The target was a DUF2059 domain-containing protein from Flavobacteriaceae.

Target sequence: MKKTILVFVLLGNLFVSHAQANKKDVKNLLEVSGVTSKYELIVDQFSDQLPKESQANFKKDVQIYIDKLINKEVEQYAAAFSQDEILKLIEFYKSPLGIKLLQKTSEIDNTLEQEIDNNQAELQSVIMKYFM

Starting nanobody (VHH) binder, numbered sequentially along the chain: QVQLQESGGGLVQAGGSLRLSCAASGNIFSFALMGWYRQAPGKEREFVAAIYRSGITVYADSVKGRFTISRDNAKNTVYLQMNSLKPEDTAVYYCASLYGSYWGQGTQVTVSS

Backbone model:
């Protein structure tokens, strides 16, 4: 009986040490869920404000920093999620429904961005009325 | 700013093959997730295939095993190799930038029986 209990404790410790998710799979999840695309959008927005001849070098230099952020994000996800949870999330985003979610969310965000711009112009007009 | 131009459509007999190309220009974000959709007359546009910058692919069940999506990141070009074509594959095929919500003008694919 005492030796059997010791074996279960050792197996339990082995399972805990293998709980951390695979970092390559986590990186794939960050891509298919749109997290890495968030950084690309930010880079494009800043790059568009630069002279065209500077844009390629800016994107290259910023990408080094972005890669460091992604690597840190991979480490945090690998500690926060089990391997099985990462694989299930990847499977969802690689499904037709997951693709539909990403595509429809982009359409909705574009529509809301236009509404936000319109509201800002309207608000700015109201502000000018009272402060001019 | 994002421009998508499809090519490679045409008339082909059932069982034949076609390769569609989509030349893309624009910013980095727009190329992160590229795909193909199709619309037959009187039907809703339907998803065909998508590809991430890394080469990870997703396919609709109706085309899995017959169609292959690929990309050349250096040329900003996405391809759809369509094999074992059936009359029900007849549609206008649209290239898409899914994150940017940009669409090409479409290319007609007609599969005769």
């Amino acid at each position: 009986m005492k030796k059997t209990i010791l074996v279960f404790v050792l197996l339990g410790n082995l399972f805990v040490s293998h709980a951390q998710a695979n970092k390559k799979d986590v990186k794939n999840l960050l891509e298919v869920s749109g997290v890495t695309s968030k950084y690309e959008l930010i880079v494009d927005q800043f790059s568009d404000q630069l002279p065209k001849e500077s844009q390629a070098n800016f994107k290259k230099d910023v990408q080094i920093y972005i890669d460091k952020l992604i690597n840190k994000e991979v480490e945090q996800y690998a500690a926060a999620f089990s391997q099985d949870e990462i694989l299930k999330l990847i499977e969802f985003y690689k499904s037709p429904l997951g693709i539909k979610l990403l595509q429809k969310t982009s359409e909705i965000d574009n529509t809301l961005e236009q509404e936000i711009d319109n509201n800002q112009a309207e608000l700015q007009s109201v502000i000018m009325k009272y402060f001019m | 700013q994002v421009q998508l131009q499809e090519s490679g459509g045409g008339l082909v007999q059932a069982g034949g093959s076609l390769r569609l190309s989509c030349a893309a220009s624009g910013n980095i974000f727009s190329f992160a997730l590229m795909g193909w959709y199709r619309q037959a007359p009187g039907k809703e546009r339907e998803f065909v295939a998508a590809i991430y910058r890394s080469g990870i692919t997703v396919y609709a069940d109706s085309v899995k095993g017959r169609f292959t999506i690929s990309r050349d990141n250096a040329k900003n070009t996405v391809y759809l190799q369509m094999n074992s074509l059936k009359p029900e594959d007849t549609a206008v095929y649209y290239c898409a930038s899914l994150y940017g919500s940009y669409w090409g003008q479409g290319t007609q694919v007609t599969v005769s029986s």

All structures and binding effects described here were predicted by computation rather than measured in a laboratory.

## Design 1: L98F

The mutation L98F, in the binder's CDR3 loop, ranked worse than the starting sequence, which remained the current lead. Leu98 had rested against the target's Gln103. The mutant could not be placed on the target with confidence, so crowding by the larger, rigid ring was only a possible explanation.

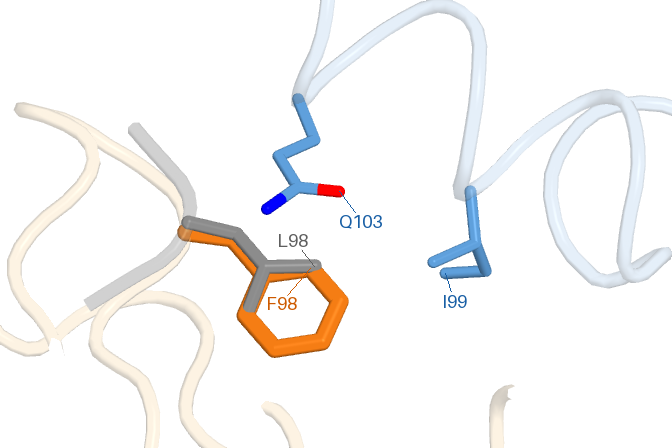
L98F near target Ile99 and Gln103, with the old side chain in gray, the new one in orange and target residues in blue. In every panel, a dashed line is a polar contact in that particular model; only those that persist from model to model count as bonds in the text.

## Design 2: I28V and L98E

Combining I28V in CDR1 with L98E lowered predicted affinity. The binder's Ile28 had packed against target Glu40 and Lys59, with its backbone hydrogen-bonded to Asp44. Valine shortened that side chain, while glutamate replaced a hydrophobic contact with a charge. No reliable complex emerged, and the two effects could not be separated.

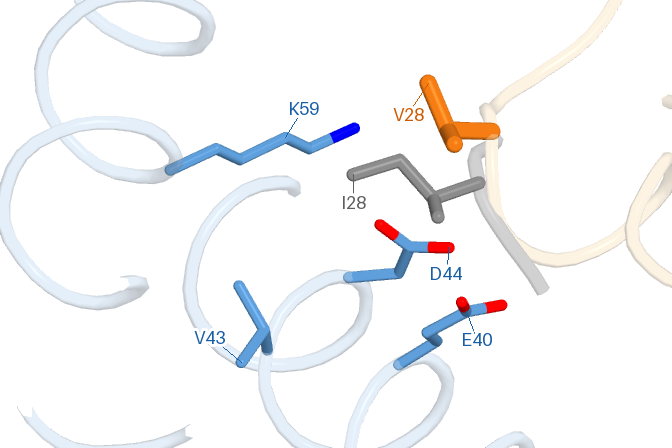
I28V beside target Glu40, Val43, Asp44 and Lys59.

## Design 3: Y59W and Y99S

With Y59W in CDR2 and Y99S in CDR3, the binder was predicted to bind far worse, and its placement was uncertain. Its Tyr59 had only grazed target Pro96, whereas Tyr99 had lain against Ser37 and Leu102 and made a backbone hydrogen bond to Ser106. Serine offered little surface to replace that packing, although the tryptophan may also have hurt.

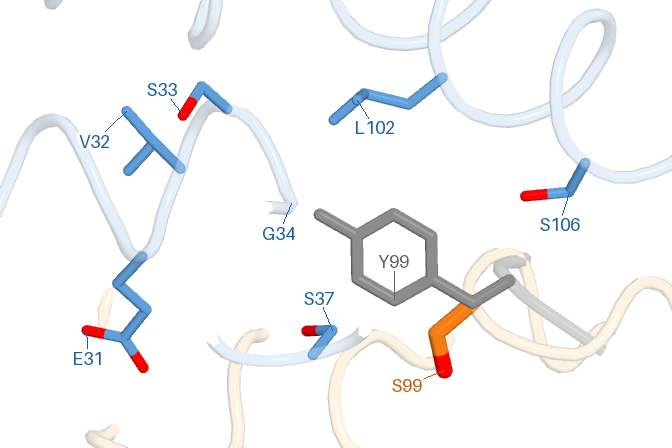
Y99S among target residues including Ser37, Leu102 and Ser106.

## Design 4: S101Y

S101Y, in CDR3, ranked worse. The binder's small Ser101 had formed a hydrogen bond to the backbone of target Glu107. A bulky ring may have been hard to accommodate there, but the modelled complex was too uncertain to show this.

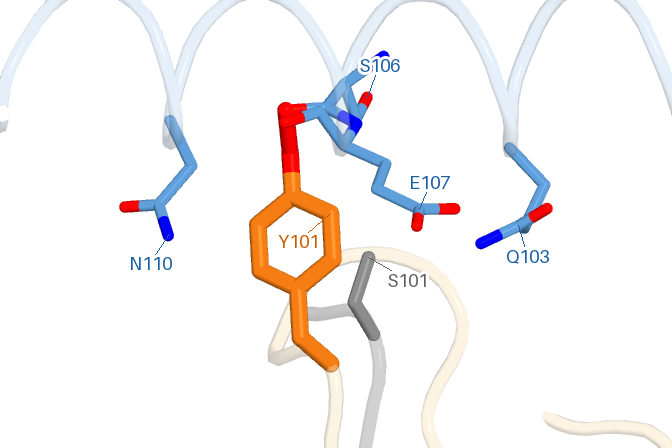
S101Y near target Gln103, Ser106, Glu107 and Asn110.

## Design 5: Y52L and L98Y

Predicted affinity was far lower for Y52L, in CDR2, together with L98Y. The binder's Tyr52 had packed against target Glu31 and Val32 and hydrogen-bonded to the Val32 backbone. This design removed that ring and again put an aromatic residue at binder position 98. Either change could have been costly, and no dependable structure distinguished them.

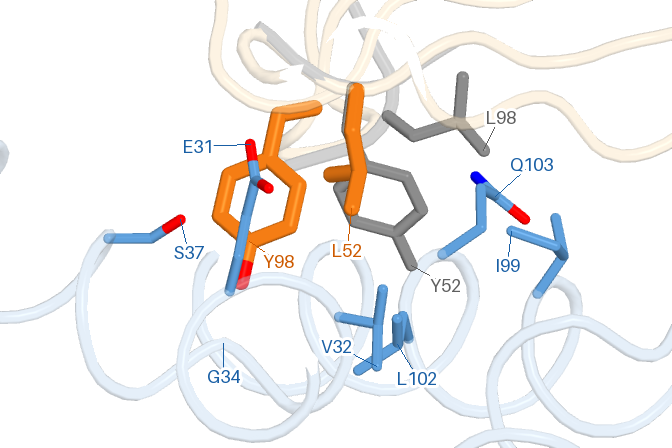
Y52L and L98Y laid onto the earlier design's pose, near target Glu31, Val32, Ile99 and Gln103.

## Design 6: Y52H

The single mutation Y52H ranked far worse and left the binding orientation unresolved. Histidine kept an aromatic ring, but a smaller and more polar one. The result suggested that the target surface around Val32 suited a larger, more hydrophobic ring.

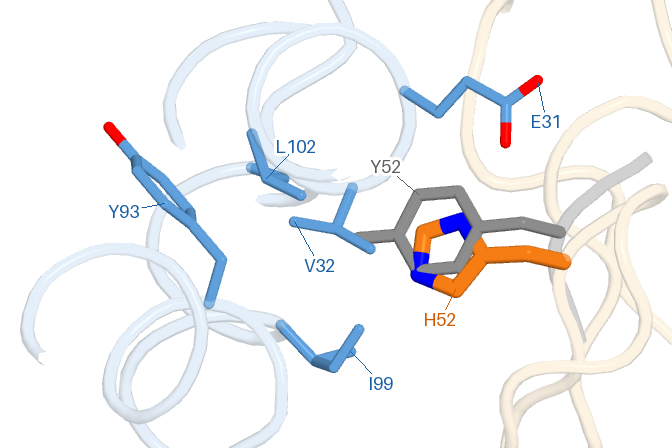
Y52H beside target Glu31, Val32, Tyr93, Ile99 and Leu102.

## Design 7: F29L and A32L

The CDR1 pair F29L and A32L was predicted to bind far worse. The binder's Phe29 had covered target Ser37, Glu40 and Leu41, with a backbone hydrogen bond to Asp44, while Ala32 lightly touched Ser37 and Glu40. Lost ring packing and added bulk were both plausible causes, but there was no trustworthy structure to inspect.

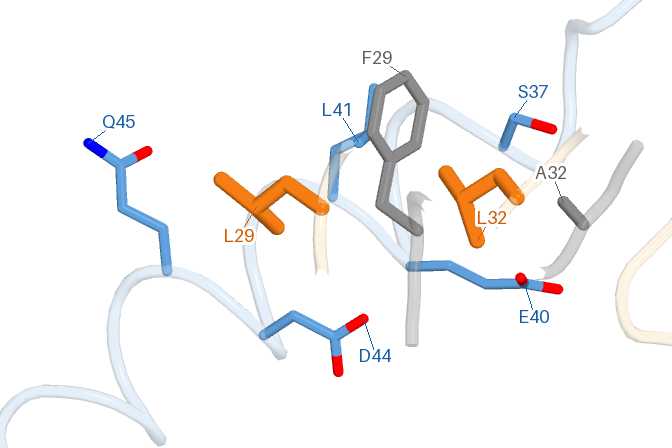
F29L and A32L facing target Ser37, Glu40, Leu41, Asp44 and Gln45.

## Design 8: N27R and S101Q

N27R in CDR1 with S101Q ranked about the same as the current lead and was not kept. The binder's Arg27 traded a contact with target Asp44 for a salt bridge to Asp48. Gln101 gave up the bond to Glu107, hydrogen-bonded to Gln103 instead, and packed against Ser106 and Glu107. Binder Tyr99, meanwhile, lost contact with Leu102. The new polar bonds brought no net gain, perhaps because they competed with water.

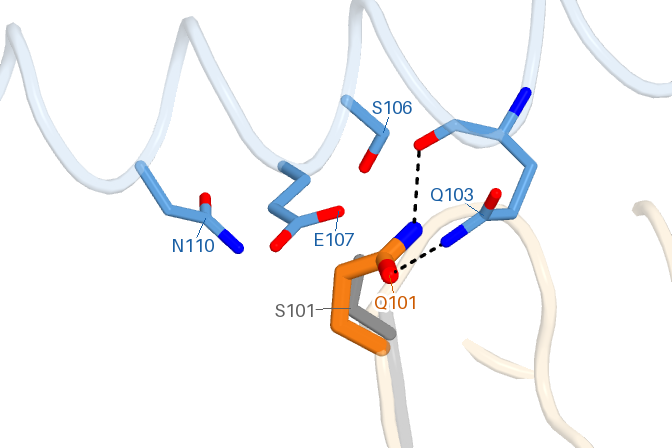
S101Q near target Gln103, Ser106, Glu107 and Asn110.

## Design 9: I28T and Y99L

I28T with Y99L ranked better and became the current lead. The binder's Thr28 kept the contact with target Glu40 and the backbone bond to Asp44, but no longer reached Lys59. Leu99 gave up Ser37 while retaining Leu102 and the backbone bond to Ser106. Threonine may have suited its charged surroundings, and leucine its hydrophobic partner, but the contacts alone did not explain the gain or assign it to either mutation.

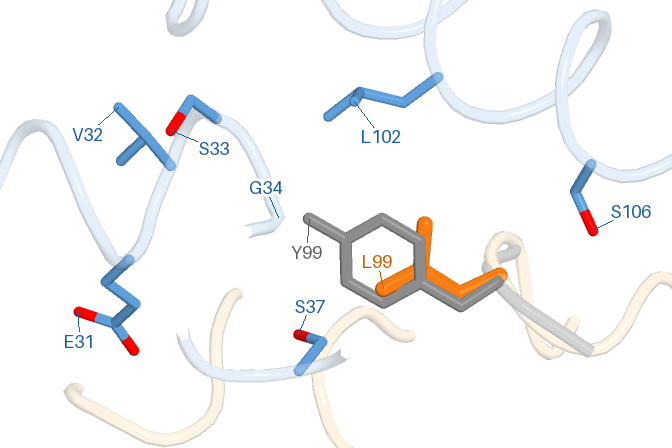
Y99L among target residues including Ser37, Leu102 and Ser106.

## Design 10: I56W and S101H

I56W in CDR2 with S101H gave lower predicted affinity than the new lead. The binder's Trp56 met the same target residues as isoleucine had: Asn28, Val32 and Lys94. Ser101 had made only glancing contacts in the lead, whereas His101 hydrogen-bonded to Ser106 and packed against it, Glu107 and Asn110. Binder Val58 also gained a contact with Pro96. These added contacts left the decline unexplained.

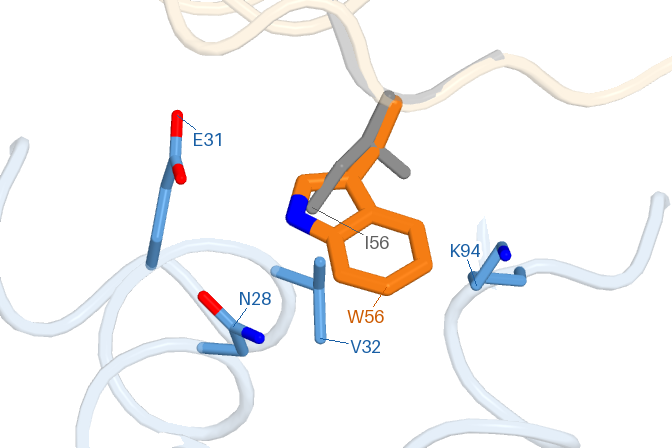
I56W against target Asn28, Glu31, Val32 and Lys94.

## Design 11: L99I

The binder carrying L99I was predicted to bind worse. Its Ile99 kept the backbone bond to target Ser106 but packed against Ser37 and Leu41 instead of Leu102. In CDR1, Phe29 lost those same two partners, and Thr28 lost its bond to Asp44. Moving the side chain's branch closer to the backbone apparently redirected it and disturbed the neighboring loop.

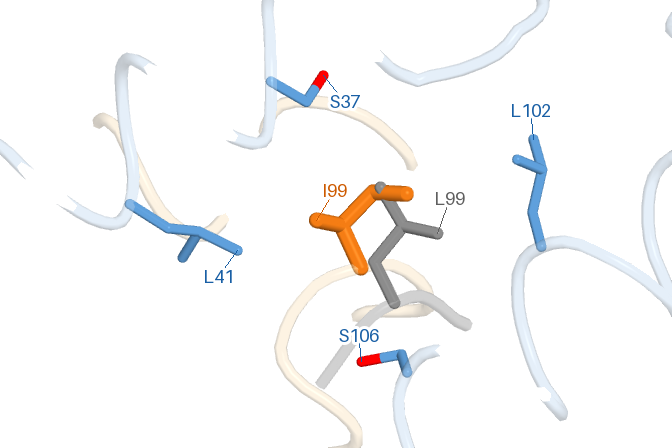
L99I among target Ser37, Leu41, Leu102 and Ser106.

## Design 12: Y52F and R53Y

Together, the CDR2 mutations Y52F and R53Y ranked worse. The binder's Phe52 lost the hydrogen bond to target Val32 but added Leu102 to its contacts with Glu31, Val32 and Ile99. Tyr53 merely brushed Glu31, whereas arginine had formed a salt bridge with Glu40. CDR1 also shifted, gaining contacts with Asp44 and Asp48 but losing the Thr28 backbone bond and Phe29's contact with Ser37. The missing salt bridge was a plausible cost, though it was not tested alone.

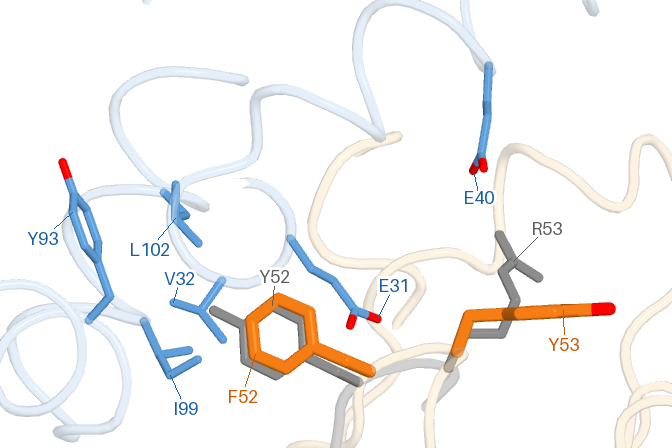
Y52F and R53Y near target Glu31, Val32, Glu40, Ile99 and Leu102.

## Design 13: N27F

Predicted affinity fell with N27F. Like asparagine in the current lead, the binder's Phe27 scarcely reached target Asp44. Binder Phe31 gained a contact with Glu40, but Phe29 lost its packing on Ser37 and Leu41 and its backbone bond to Asp44. The mutation seemed to act indirectly, by rearranging CDR1.

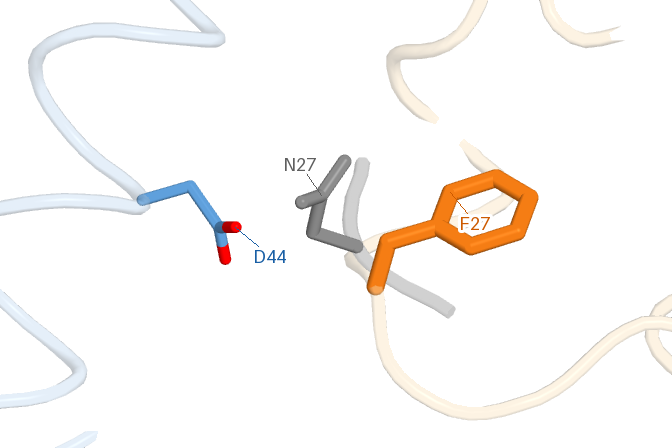
N27F next to target Asp44.

## Design 14: F29A and L99F

F29A combined with L99F ranked worse. The binder's Ala29 touched target Glu40, Leu41 and Asp44 but lost Ser37, and neither it nor Thr28 retained a backbone bond to Asp44. Phe99 kept Leu102 and the Ser106 bond while adding Gly34 and Ser37. The larger CDR3 side chain apparently could not make up for the loosened CDR1, and may itself have contributed.

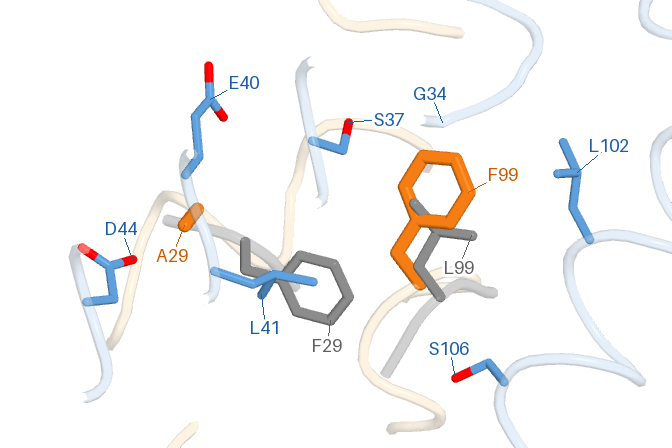
L99F and F29A near target Ser37, Leu41, Asp44, Leu102 and Ser106.

## Design 15: S54A

The CDR2 mutant S54A was predicted to bind worse. The binder's Ser54 had hydrogen-bonded to target Glu31 through both backbone and side chain, and alanine kept neither bond. Binder Ile56 gained contact with Glu31 and Ser101 regained its bond to the Glu107 backbone, but these seemed a poor exchange for a hydroxyl paired with a carboxylate.

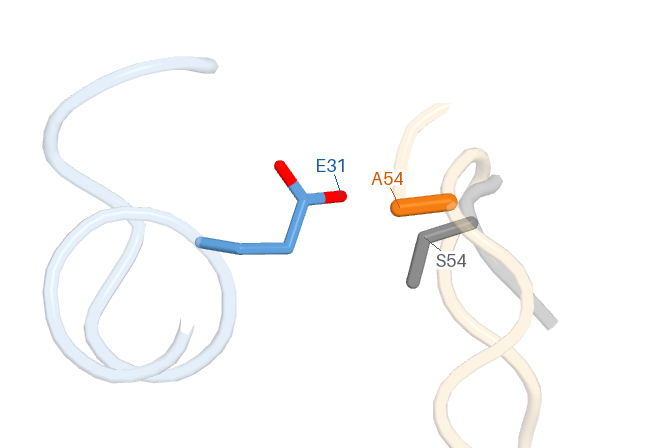
S54A facing target Glu31.

## Design 16: A32N

A32N lowered predicted affinity. The binder's Ala32 had sat just within reach of target Ser37 and Glu40, and asparagine hydrogen-bonded to both. The contacts therefore did not account for the result. Crowding, or the cost of stripping water from the amide, may have outweighed the new bonds.

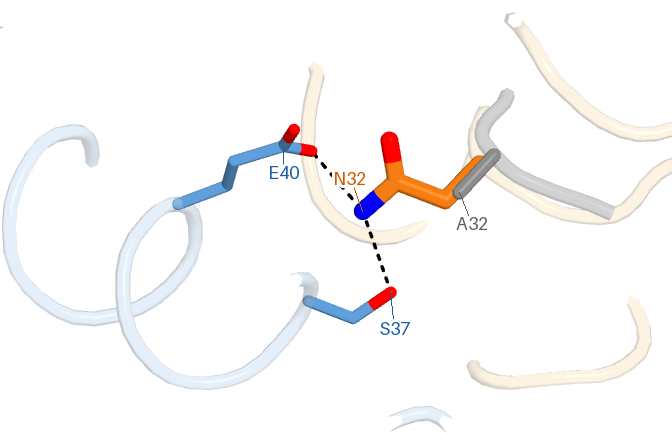
A32N beside target Ser37 and Glu40.

## Design 17: V58A and L98I

V58A in CDR2 with L98I ranked better, and both mutations passed into the current lead. The binder's Ala58 stayed against target Lys94 and Ile99 while releasing Ser95. Ile98 kept Gln103 and additionally reached the target's Ile99. Both changes may have improved the fit around this hydrophobic residue, but their separate contributions were unknown.

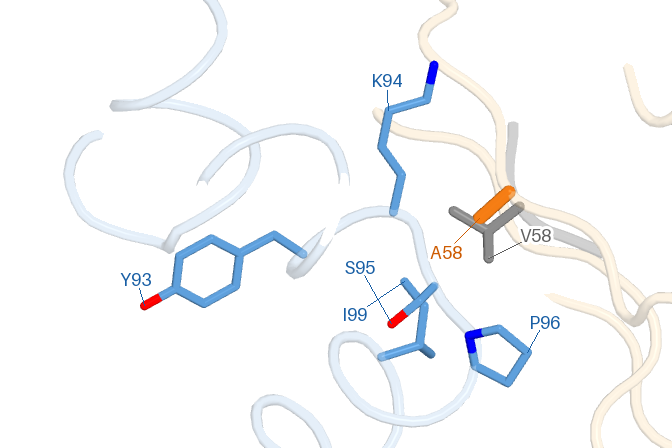
V58A near target Tyr93, Lys94, Ser95, Pro96 and Ile99.

## Design 18: Y52F

Y52F on its own was predicted to bind better and became the current lead. As in design 12, the binder's Phe52 gave up the hydrogen bond to target Val32, kept its packing on Glu31, Val32 and Ile99, and gained Leu102. New hydrogen bonds joined framework Tyr37 to target Gln103 and the Arg53 backbone to Glu31. The site appeared to value the hydrophobic ring more than the hydroxyl. This also pointed to R53Y as the liability in design 12, although the leads differed.

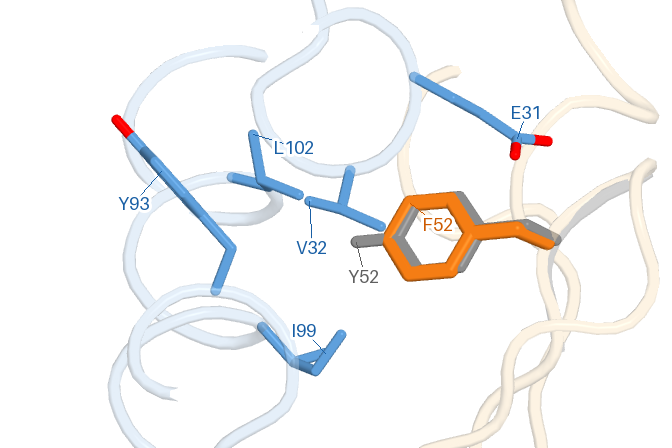
Y52F beside target Glu31, Val32, Tyr93, Ile99 and Leu102.

## The resulting binder

Design 18 was the best overall. It carried I28T, Y52F, V58A, L98I and Y99L, ranked far better than the starting nanobody, and had a confidently predicted interface.

Final sequence: QVQLQESGGGLVQAGGSLRLSCAASGNTFSFALMGWYRQAPGKEREFVAAIFRSGITAYADSVKGRFTISRDNAKNTVYLQMNSLKPEDTAVYYCASILGSYWGQGTQVTVSS

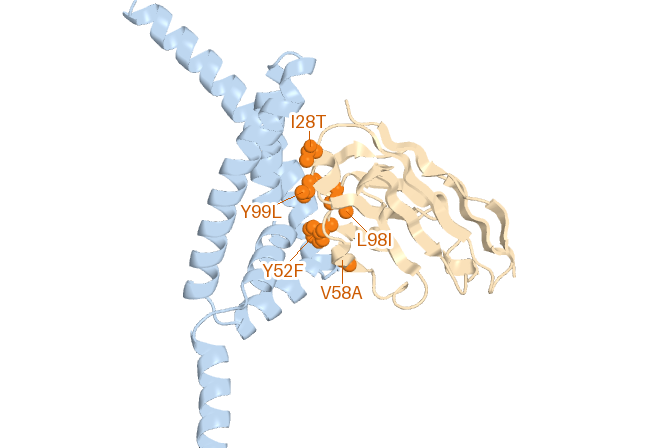
The whole final complex, with the target in pale blue, the binder in pale orange and the side chains that differ from the start as orange spheres.

## What the predictions favored

The predictions favored a close hydrophobic fit to the target's helical surface at Val32, Ile99 and Leu102. On the binder, this meant phenylalanine at 52, leucine at 99, isoleucine at 56 and 98, and alanine at 58, supported by Leu33, Phe47 and Ala50 against target Ile99. The binder's Phe29 covered the neighboring patch at Ser37 and Leu41.

The target's acidic residues called for polar partners. In the best-ranked binder, Ser54 hydrogen-bonded to Glu31, Arg53 paired with Glu40, and the backbones of Thr28 and Phe29 bonded to Asp44. The Leu99 backbone and Tyr37 added bonds to target Ser106 and Gln103.

Single mutations argued against phenylalanine at binder positions 27 and 98, asparagine at 32, histidine at 52, alanine at 54, isoleucine at 99 and tyrosine at 101. Paired mutations gave weaker warnings against shrinking Phe29, replacing Arg53 or enlarging Ile56. Overall, the predictions favored modest changes in shape that preserved the bonds to the target's acidic residues over added bulk or additional polar contacts.